# Mutating a minibinder against a DUF4625 domain-containing protein

The target is a DUF4625 domain-containing protein from Hymenobacteraceae.

Target sequence: MKLKYSSKLFLSLVGAAFLLMSCEKEDAMVVDRVISPVLVTVAGSAFTAAEPVNVTATIYELDKSGLLDHTVGIDSIPLSNLAIKVKLNATTLADLTTDQKGKVIITKTWSELGLAAPKAGNTVNIEFSGSHKGQAFTKPARVQVK

Starting binder sequence: QSARRRYLRFMRRYLRRLRQLEQAQQQFQQLQQQQQQQQQGEQQQQQLQQLERRIRQQNQEIQDLEKEYIRDQKELAAAQ

Backbone model:
């Protein structure tokens, strides 16, 4: 099989193998072994100890049907009205819904993120999760005290 | 054109990462089938865990390339 310009061939190969495994046993590790159904971009990674943490996630579906044509490339399609759960470890911080540009915004104090006395260099990992077309996804985001 | 050359460089990197992911997934599947036939060994479970970590890393690298591409496209569109 040539590895050049057949986007449908390699996507089909990956999807078929992992969907069969997903149907039999559902756990967090199966989600990690499958290509995510969405691309999640995250803005807001560093904040001073005196300001709240404000993180924006944007959720896209990628249309790769034109991957072999450099004039088409990959098209990003914002996913509106998508339910997103934001967690810190086992604690749910928020249940959000993406806007028309595919965005969710979470604003929390450092204390709400578990840092009562935030110091430069401290980090907190939060997690954005959801489901699209029946497939779960999870995206970690690290925020740092600057 | 420089846009075509830039896209071809991205495409080569992107397809290379997808190929590496495909290879790791095939290795995981083969080892998992071997484990089912031979009963579980400690060394095989450690190899499966290593491959799972590698697959997660490769998925992250692919997403990073996609984010880079989308950001660059938005910057190009804004400059026009």
């Amino acid at each position: 099989m040539k590895l050049k310009y057949s986007s449908k061939l390699f996507l089909s190969l990956v999807g078929a193998a992992f969907l069969l495994m997903s149907c039999e046993k559902e756990d967090a590790m199966v989600v990690d072994r499958v290509i995510s159904p969405v691309l999640v971009t995250v803005a807001g990674s560093a904040f001073t100890a005196a300001e709240p943490v404000n993180v924006t996630a944007t959720i896209y579906e990628l249309d790769k049907s034109g991957l072999l044509d450099h004039t088409v490339g990959i098209d990003s399609i914002p996913l509106s009205n998508l339910a997103i759960k934001v967690k810190l470890n086992a604690t749910t911080l928020a249940d959000l819904t993406t806007d028309q540009k595919g965005k969710v915004i979470i604003t929390k104090t450092w204390s709400e993120l578990g840092l009562a006395a935030p110091k430069a260099g401290n980090t907190v990992n939060i997690e954005f999760s959801g489901s699209h077309k029946g497939q779960a996804f999870t995206k970690p985001a690290r925020v740092q005290v600057k | 054109q420089s846009a075509r050359r830039r896209y071809l460089r991205f495409m080569r990197r992107y397809l290379r990462r997808l190929r590496q992911l495909e290879q790791a997934q095939q290795q995981f599947q083969q080892l998992q089938q071997q484990q089912q036939q031979q009963q579980q060994g400690e060394q095989q479970q450690q190899q499966l865990q290593q491959l799972e970590r590698r697959i997660r890393q490769q998925n992250q690298e692919i997403q990073d390339l996609e984010k880079e591409y989308i950001r660059d496209q938005k910057e190009l569109a804004a400059a026009q």

Every structure and every effect on binding described here is a computed prediction, not a measurement.

## The middle of helix 1

The first variant combines Gln25→Asp and Gln29→Lys in the binder and is predicted to bind about as tightly as its parent, the starting design. Gln25 donates a hydrogen bond to the backbone of target Arg33, whereas Asp25 rests against target Val30 and Val34. Position 29, previously without a stable partner, now reaches Val30 too, but brings a positive charge near Arg33. As the binder shifts, it gains contacts elsewhere, while its Phe28 and Glu52 both lose hold of Arg33. Gains and losses may cancel, and the parent is retained.

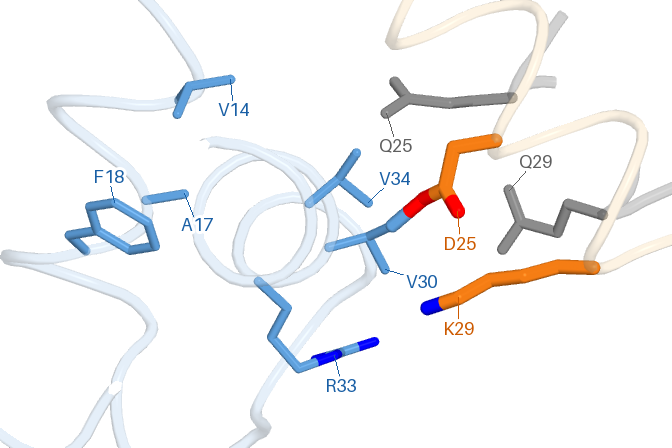
Gln25→Asp and Gln29→Lys with target Val30, Arg33 and Val34, showing old side chains in gray, new ones in orange and target residues in blue. The close-ups each come from a single predicted structure, whose polar contacts are dashed; the discussion ignores those that don't recur across predictions.

Leu18→Ile also leaves predicted binding essentially unchanged. Leu18 has no consistent partner, while the branched Ile18 meets target Ile35. However, binder Leu21 moves from Ile35 to target Val34, and the same two contacts with Arg33 disappear. Hydrophobic contact seems to be redistributed more than added, and the mutation is not kept.

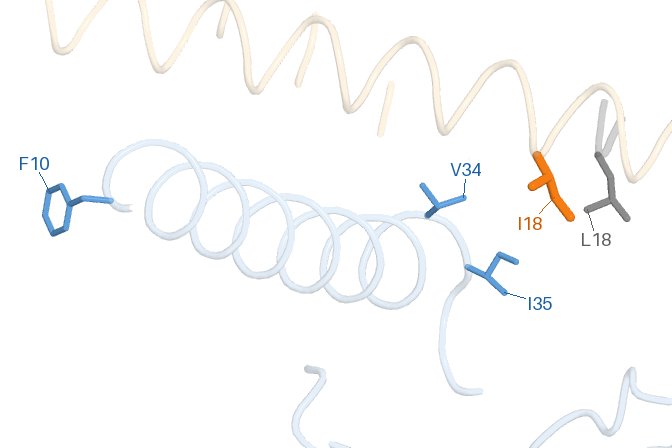
Leu18→Ile with target Phe10, Val34 and Ile35.

## The aromatic residues of helix 1

With Tyr7→Asn, the binder is predicted to bind far more weakly. Tyr7 lies against Leu67, His70 and Gly73 in a target loop and hydrogen bonds to the Leu67 backbone. The variant has no reliable modelled position on the target, so its contacts cannot be described. Asparagine can form hydrogen bonds, but it probably lacks the reach and broad surface of the ring.

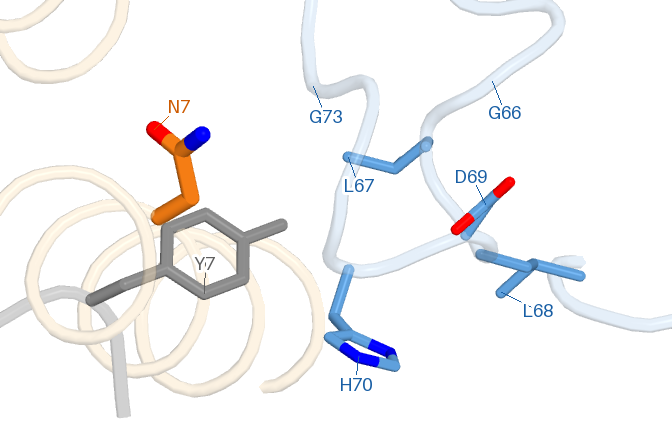
Tyr7→Asn with target Leu67, His70 and Gly73.

The Phe28→Asp variant is likewise predicted to bind much more weakly. Phe28 rests against target Arg33, and although a carboxylate might seem a natural partner for arginine, no dependable complex emerges. The first two variants lose this contact without penalty, so its loss alone is an incomplete explanation. Replacing a large nonpolar group with a charge that disfavors helix formation may matter more.

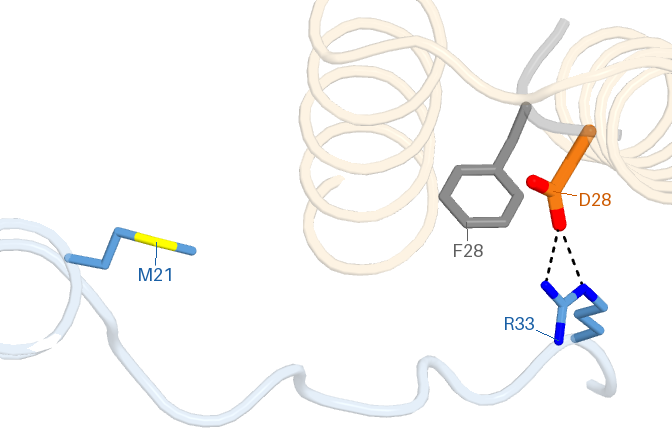
Phe28→Asp with target Met21 and Arg33.

Pairing Phe10→Ile with Leu18→Phe gives far weaker predicted binding and no clear docking arrangement. In the parent, binder Phe10 covers target Ile74, while Leu18 has no regular contact. Isoleucine may cover Ile74 less well, or a ring at 18 may crowd the interface; the pair cannot distinguish these possibilities.

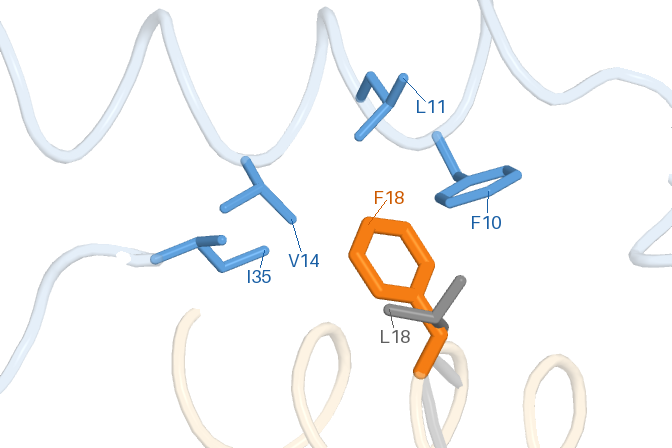
Leu18→Phe, overlaid on the parent's pose, with target Phe10, Leu11, Val14 and Ile35.

A variant carrying Tyr7→Ala and Glu22→Asp is predicted to bind far more weakly, too. Alanine offers neither the ring nor the hydrogen bond that Tyr7 presents to the target loop, and the binder's placement becomes uncertain. Glu22 has no lasting target contact, making position 7 the likelier cause, although Asp22 could also destabilize the helix.

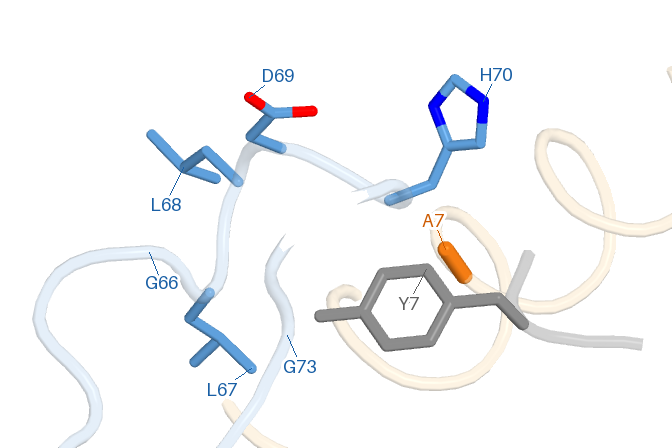
Tyr7→Ala with target Leu67, His70 and Gly73.

Tyr7→Phe together with Arg19→Leu is predicted to bind more weakly, though the drop is smaller than with asparagine or alanine. Phenylalanine preserves the ring but lacks the hydroxyl that can bond to the target Leu67 backbone. Binder Arg19 has no steady partner to lose. The new complex is too uncertain to inspect, but the result suggests that a ring alone is insufficient.

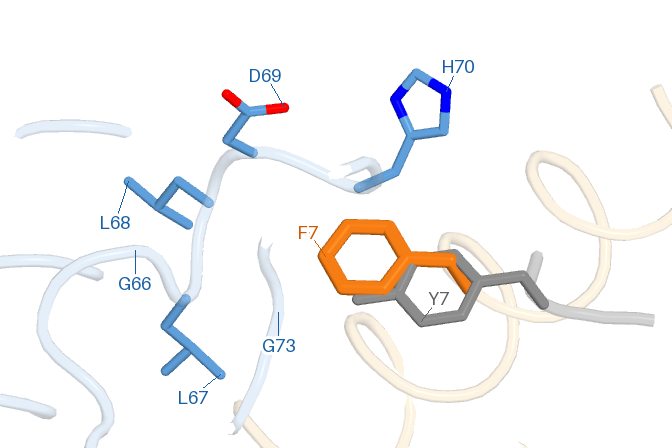
Tyr7→Phe, from the variant with Arg19→Leu, beside target Leu67, His70 and Gly73.

## Helix 2 and the target's strands and loop

Introducing Glu52→Trp and Lys67→Tyr in helix 2 makes no appreciable difference to predicted binding. Glu52 forms a salt bridge with target Arg33, whereas Trp52 finds no stable partner, and binder Phe28 also leaves Arg33. Tyr67 preserves the lysine's contact with Thr41 on a target strand while removing a positive charge near target Lys139. Relief of that repulsion may offset the lost salt bridge, or neither may matter much. The starting design remains the parent.

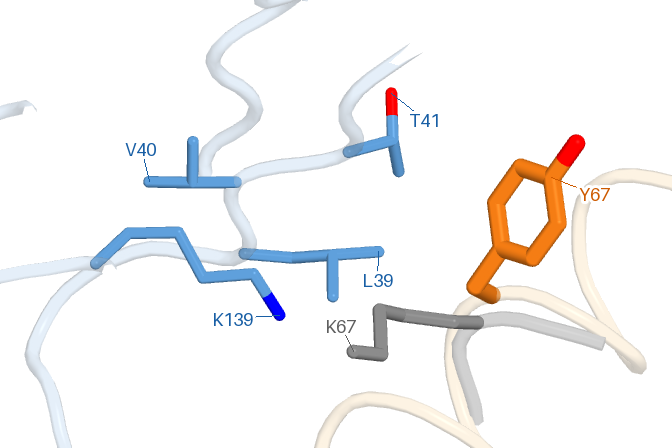
Lys67→Tyr with target Leu39, Thr41 and Lys139.

When Tyr7→Phe is paired with Arg56→Tyr, the binder is predicted to bind more weakly. Arg56 lies against target Asp32 in the parent, and tyrosine removes its complementary charge. No trustworthy pose shows what takes the place of this contact. Two Phe7 variants now fare similarly with different companions, which points toward the missing hydroxyl without isolating it.

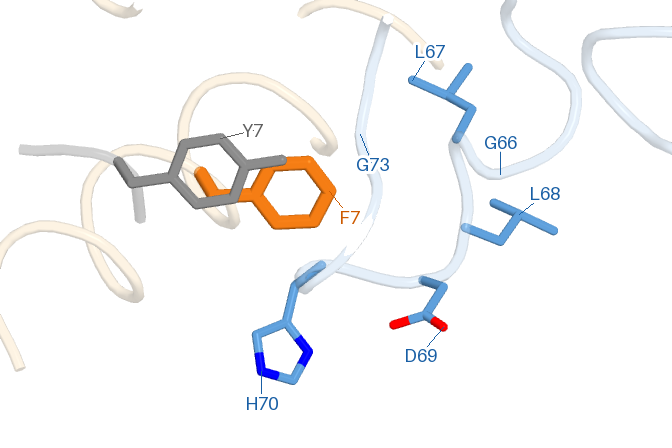
Tyr7→Phe, from the variant with Arg56→Tyr, beside target Leu67, His70 and Gly73.

Tyr7→Leu on its own gives weaker predicted binding, again without a well-defined complex. Leucine supplies hydrophobic bulk, which may explain why it costs less than asparagine. It offers the target loop neither a flat ring nor a side-chain hydrogen bond.

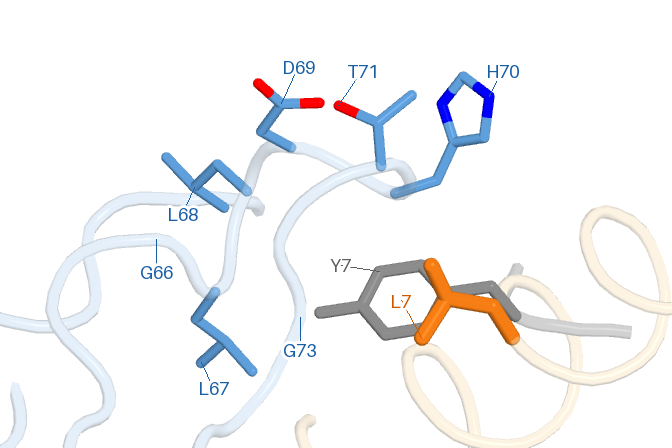
Tyr7→Leu, overlaid on the parent's pose, with target Leu67, His70 and Gly73.

The Ile70→Glu variant is predicted to bind far more weakly. Binder Ile70 sits against Leu62 and Ser76 on the target's strands, and the variant finds no convincing pose. A carboxylate here would probably have to shed water without gaining a positive partner.

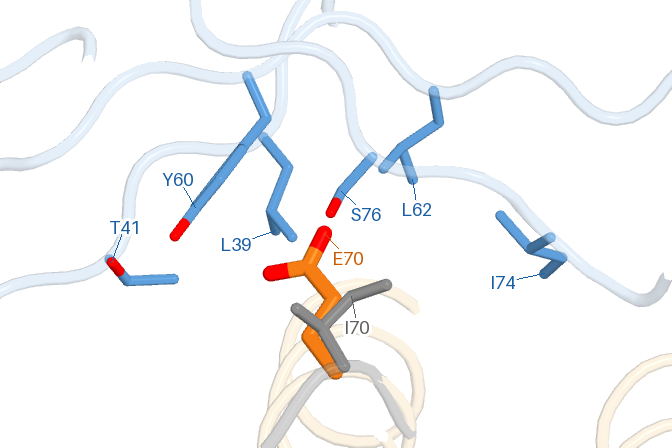
Ile70→Glu, overlaid on the parent's pose, with target Leu39, Leu62, Ile74 and Ser76.

Back in helix 1, Leu15→Asn with Arg19→Ala is predicted to weaken binding. Neither original residue touches the target consistently, and the variant cannot be placed with confidence, so contacts do not explain the result. An effect on the binder's own fold is possible, since asparagine favors helices less than leucine does.

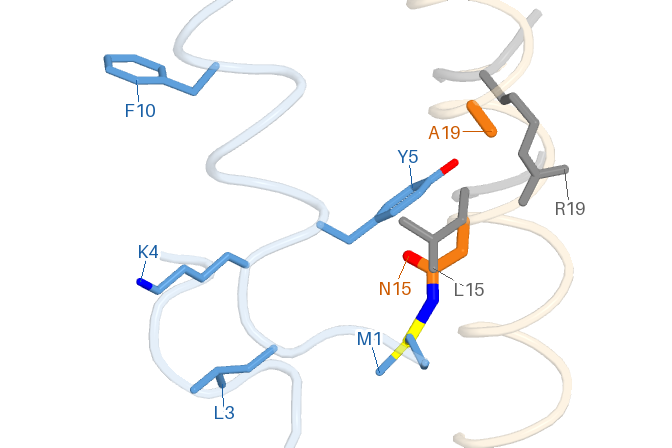
Leu15→Asn and Arg19→Ala with target Met1, Leu3, Lys4, Tyr5 and Phe10.

With Ile70→Val, the binder is predicted to bind more tightly. Valine is one carbon smaller but remains branched and nonpolar. It keeps the contact with target Ser76 and exchanges target Leu62 for Leu39 as the binder shifts. Taken with the glutamate result, this suggests that the site suits a compact hydrophobic group. The Val70 variant becomes the parent.

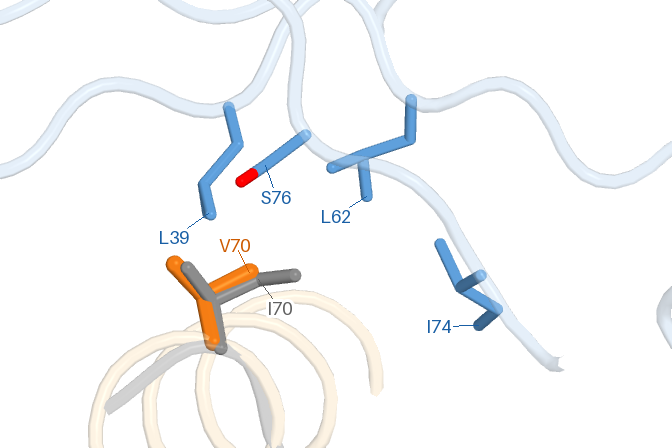
Ile70→Val with target Leu39, Leu62, Ile74 and Ser76.

## Contacts along target residues 30 to 41

On this new parent, Arg19→Lys plus Gln63→Leu is predicted to bind more weakly. Neither side chain at 19 engages the target steadily. Gln63 only grazes target Ser36, Leu39 and Lys139; Leu63 grazes the first two, and binder Glu66 loses its contact with Leu39. Leucine may suit this partly polar edge poorly, but such small changes give no firm explanation. Both mutations are discarded.

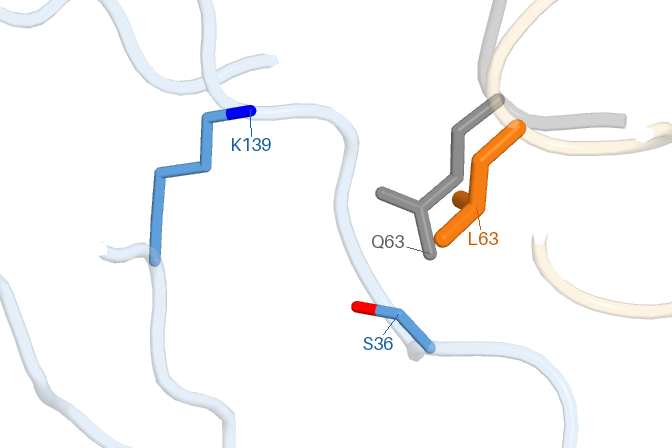
Gln63→Leu with target Ser36 and Lys139.

Combining Asn59→Ser and Tyr69→Met also yields weaker predicted binding. Asn59 hydrogen bonds to the target backbone at Asp32 and Val34, while the shorter serine merely touches Val34. Tyr69 both contacts target Ile74 and bonds to its backbone; methionine touches target Leu67 and Ile74 but cannot replace that bond. In the shifted complex, binder Val70 gains Ile74, but Tyr7 loses its packing against Leu67, Phe10 leaves Ile74, and Gln25 loses its bond to target Arg33. The combined losses plausibly outweigh the new contacts, and the parent stands.

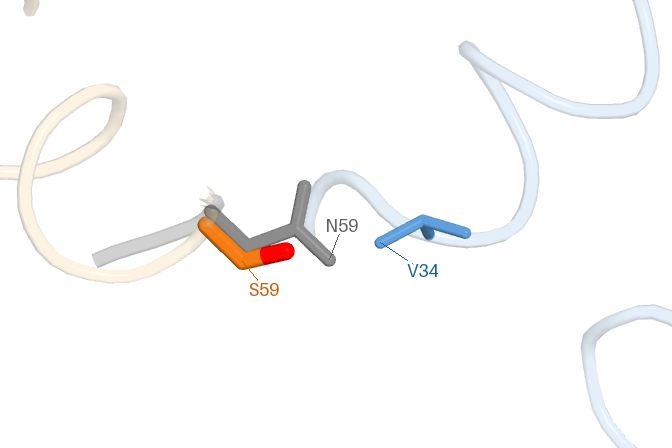
Asn59→Ser with target Val34, the parent binder overlaid on the new pose.

The variant with Tyr7→Trp and Asn59→His is predicted to bind more tightly. Tryptophan keeps the hydrogen bond to the target Leu67 backbone, and its packing moves from Leu67, His70 and Gly73 to Leu68, Asp69 and His70. Like tyrosine, and unlike every other replacement tried here, it combines a large ring with a hydrogen-bond donor. His59 gives up the asparagine's two backbone bonds and rests on target Val34, so those bonds are evidently not essential.

The binder also shifts: its Glu66 and Val70 gain target Ile74 and its Tyr69 gains target Gly73, while Met11, Leu21 and Gln25 each lose a contact. Neither mutation can be credited separately, and both pass into the new parent.

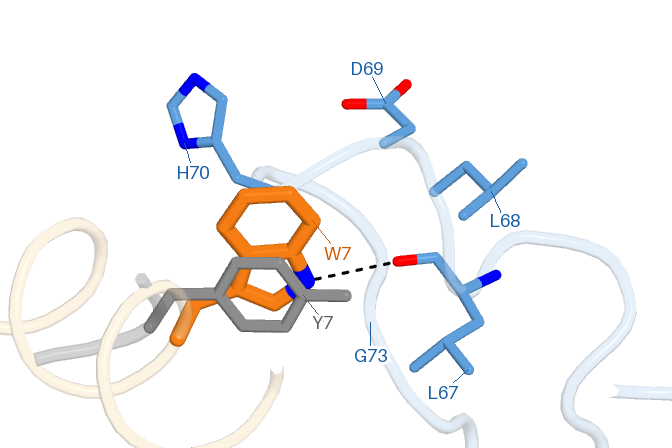
Tyr7→Trp with target Leu67, Leu68, Asp69, His70 and Gly73, the parent binder overlaid on the new pose.

Adding Gln25→Leu and Lys67→Glu is predicted to make the binder bind more tightly still. Gln25 has no stable contact in this parent, and Leu25 only brushes target Val30 and Val31. Position 67 moves from target Pro37 and Leu39 to Leu39 and Thr41. A negative charge may suit the neighborhood of target Lys139, although no salt bridge to it appears. Elsewhere, binder Leu21 regains target Ile35, Phe28 meets target Val30, and Gln36 hydrogen bonds to target Glu26, while Glu66 loses Ile74 and Val70 loses Leu39. The gain may come from this overall repositioning, and both mutations are kept.

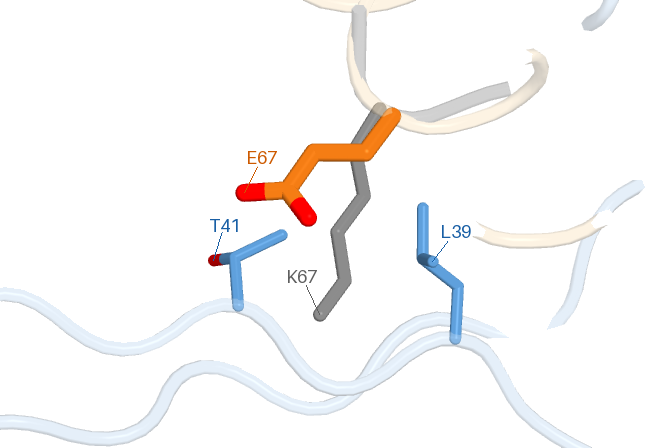
Lys67→Glu with target Leu39 and Thr41, the parent binder overlaid on the new pose.

## The interface as a whole

The best design carries Tyr7→Trp, Gln25→Leu, Asn59→His, Lys67→Glu and Ile70→Val. It is predicted to bind far more tightly than the starting design, with a confidently modelled interface.

Final binder sequence: QSARRRWLRFMRRYLRRLRQLEQALQQFQQLQQQQQQQQQGEQQQQQLQQLERRIRQQHQEIQDLEEEYVRDQKELAAAQ

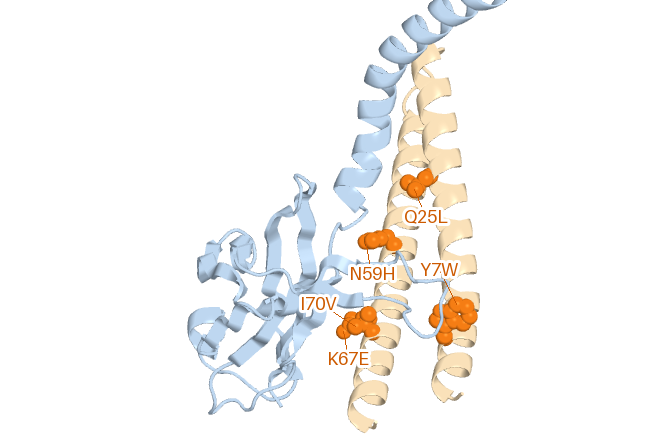
The final complex, with the target in pale blue, the binder in pale orange and side chains that differ from the start as orange spheres.

The predictions favor a binder that holds the target's 67–74 loop with aromatic side chains. Binder position 7 has the clearest preference, for a large ring able to hydrogen bond to the Leu67 backbone. Binder Phe10 and Tyr69 cover target Ile74, and Val70 supplies a compact nonpolar group against Ile74 and Ser76. Nearby, binder Tyr14 and Glu66 engage target Lys64, and Lys74 bonds to target Tyr60, though these three positions are untested.

Along target residues 30 to 41, the favored design places nonpolar Phe28 against Val30 and Leu21 against Ile35. Binder His59 spans target Val34 to Ser36, polar Gln63 bonds to the Val38 backbone, and Glu67 lies on Leu39 and Thr41. The benefit of His59, Glu67 and Leu25 is known only in combination with other mutations, and the salt bridge from binder Glu52 to target Arg33 appears negotiable.

The predictions argue against small side chains or those without a hydrogen-bond donor at binder position 7, aspartate at 28 and glutamate at 70. They also counsel care with positions such as 15 and 19, where mutations can weaken modelled binding even though the original residues have no steady contact with the target.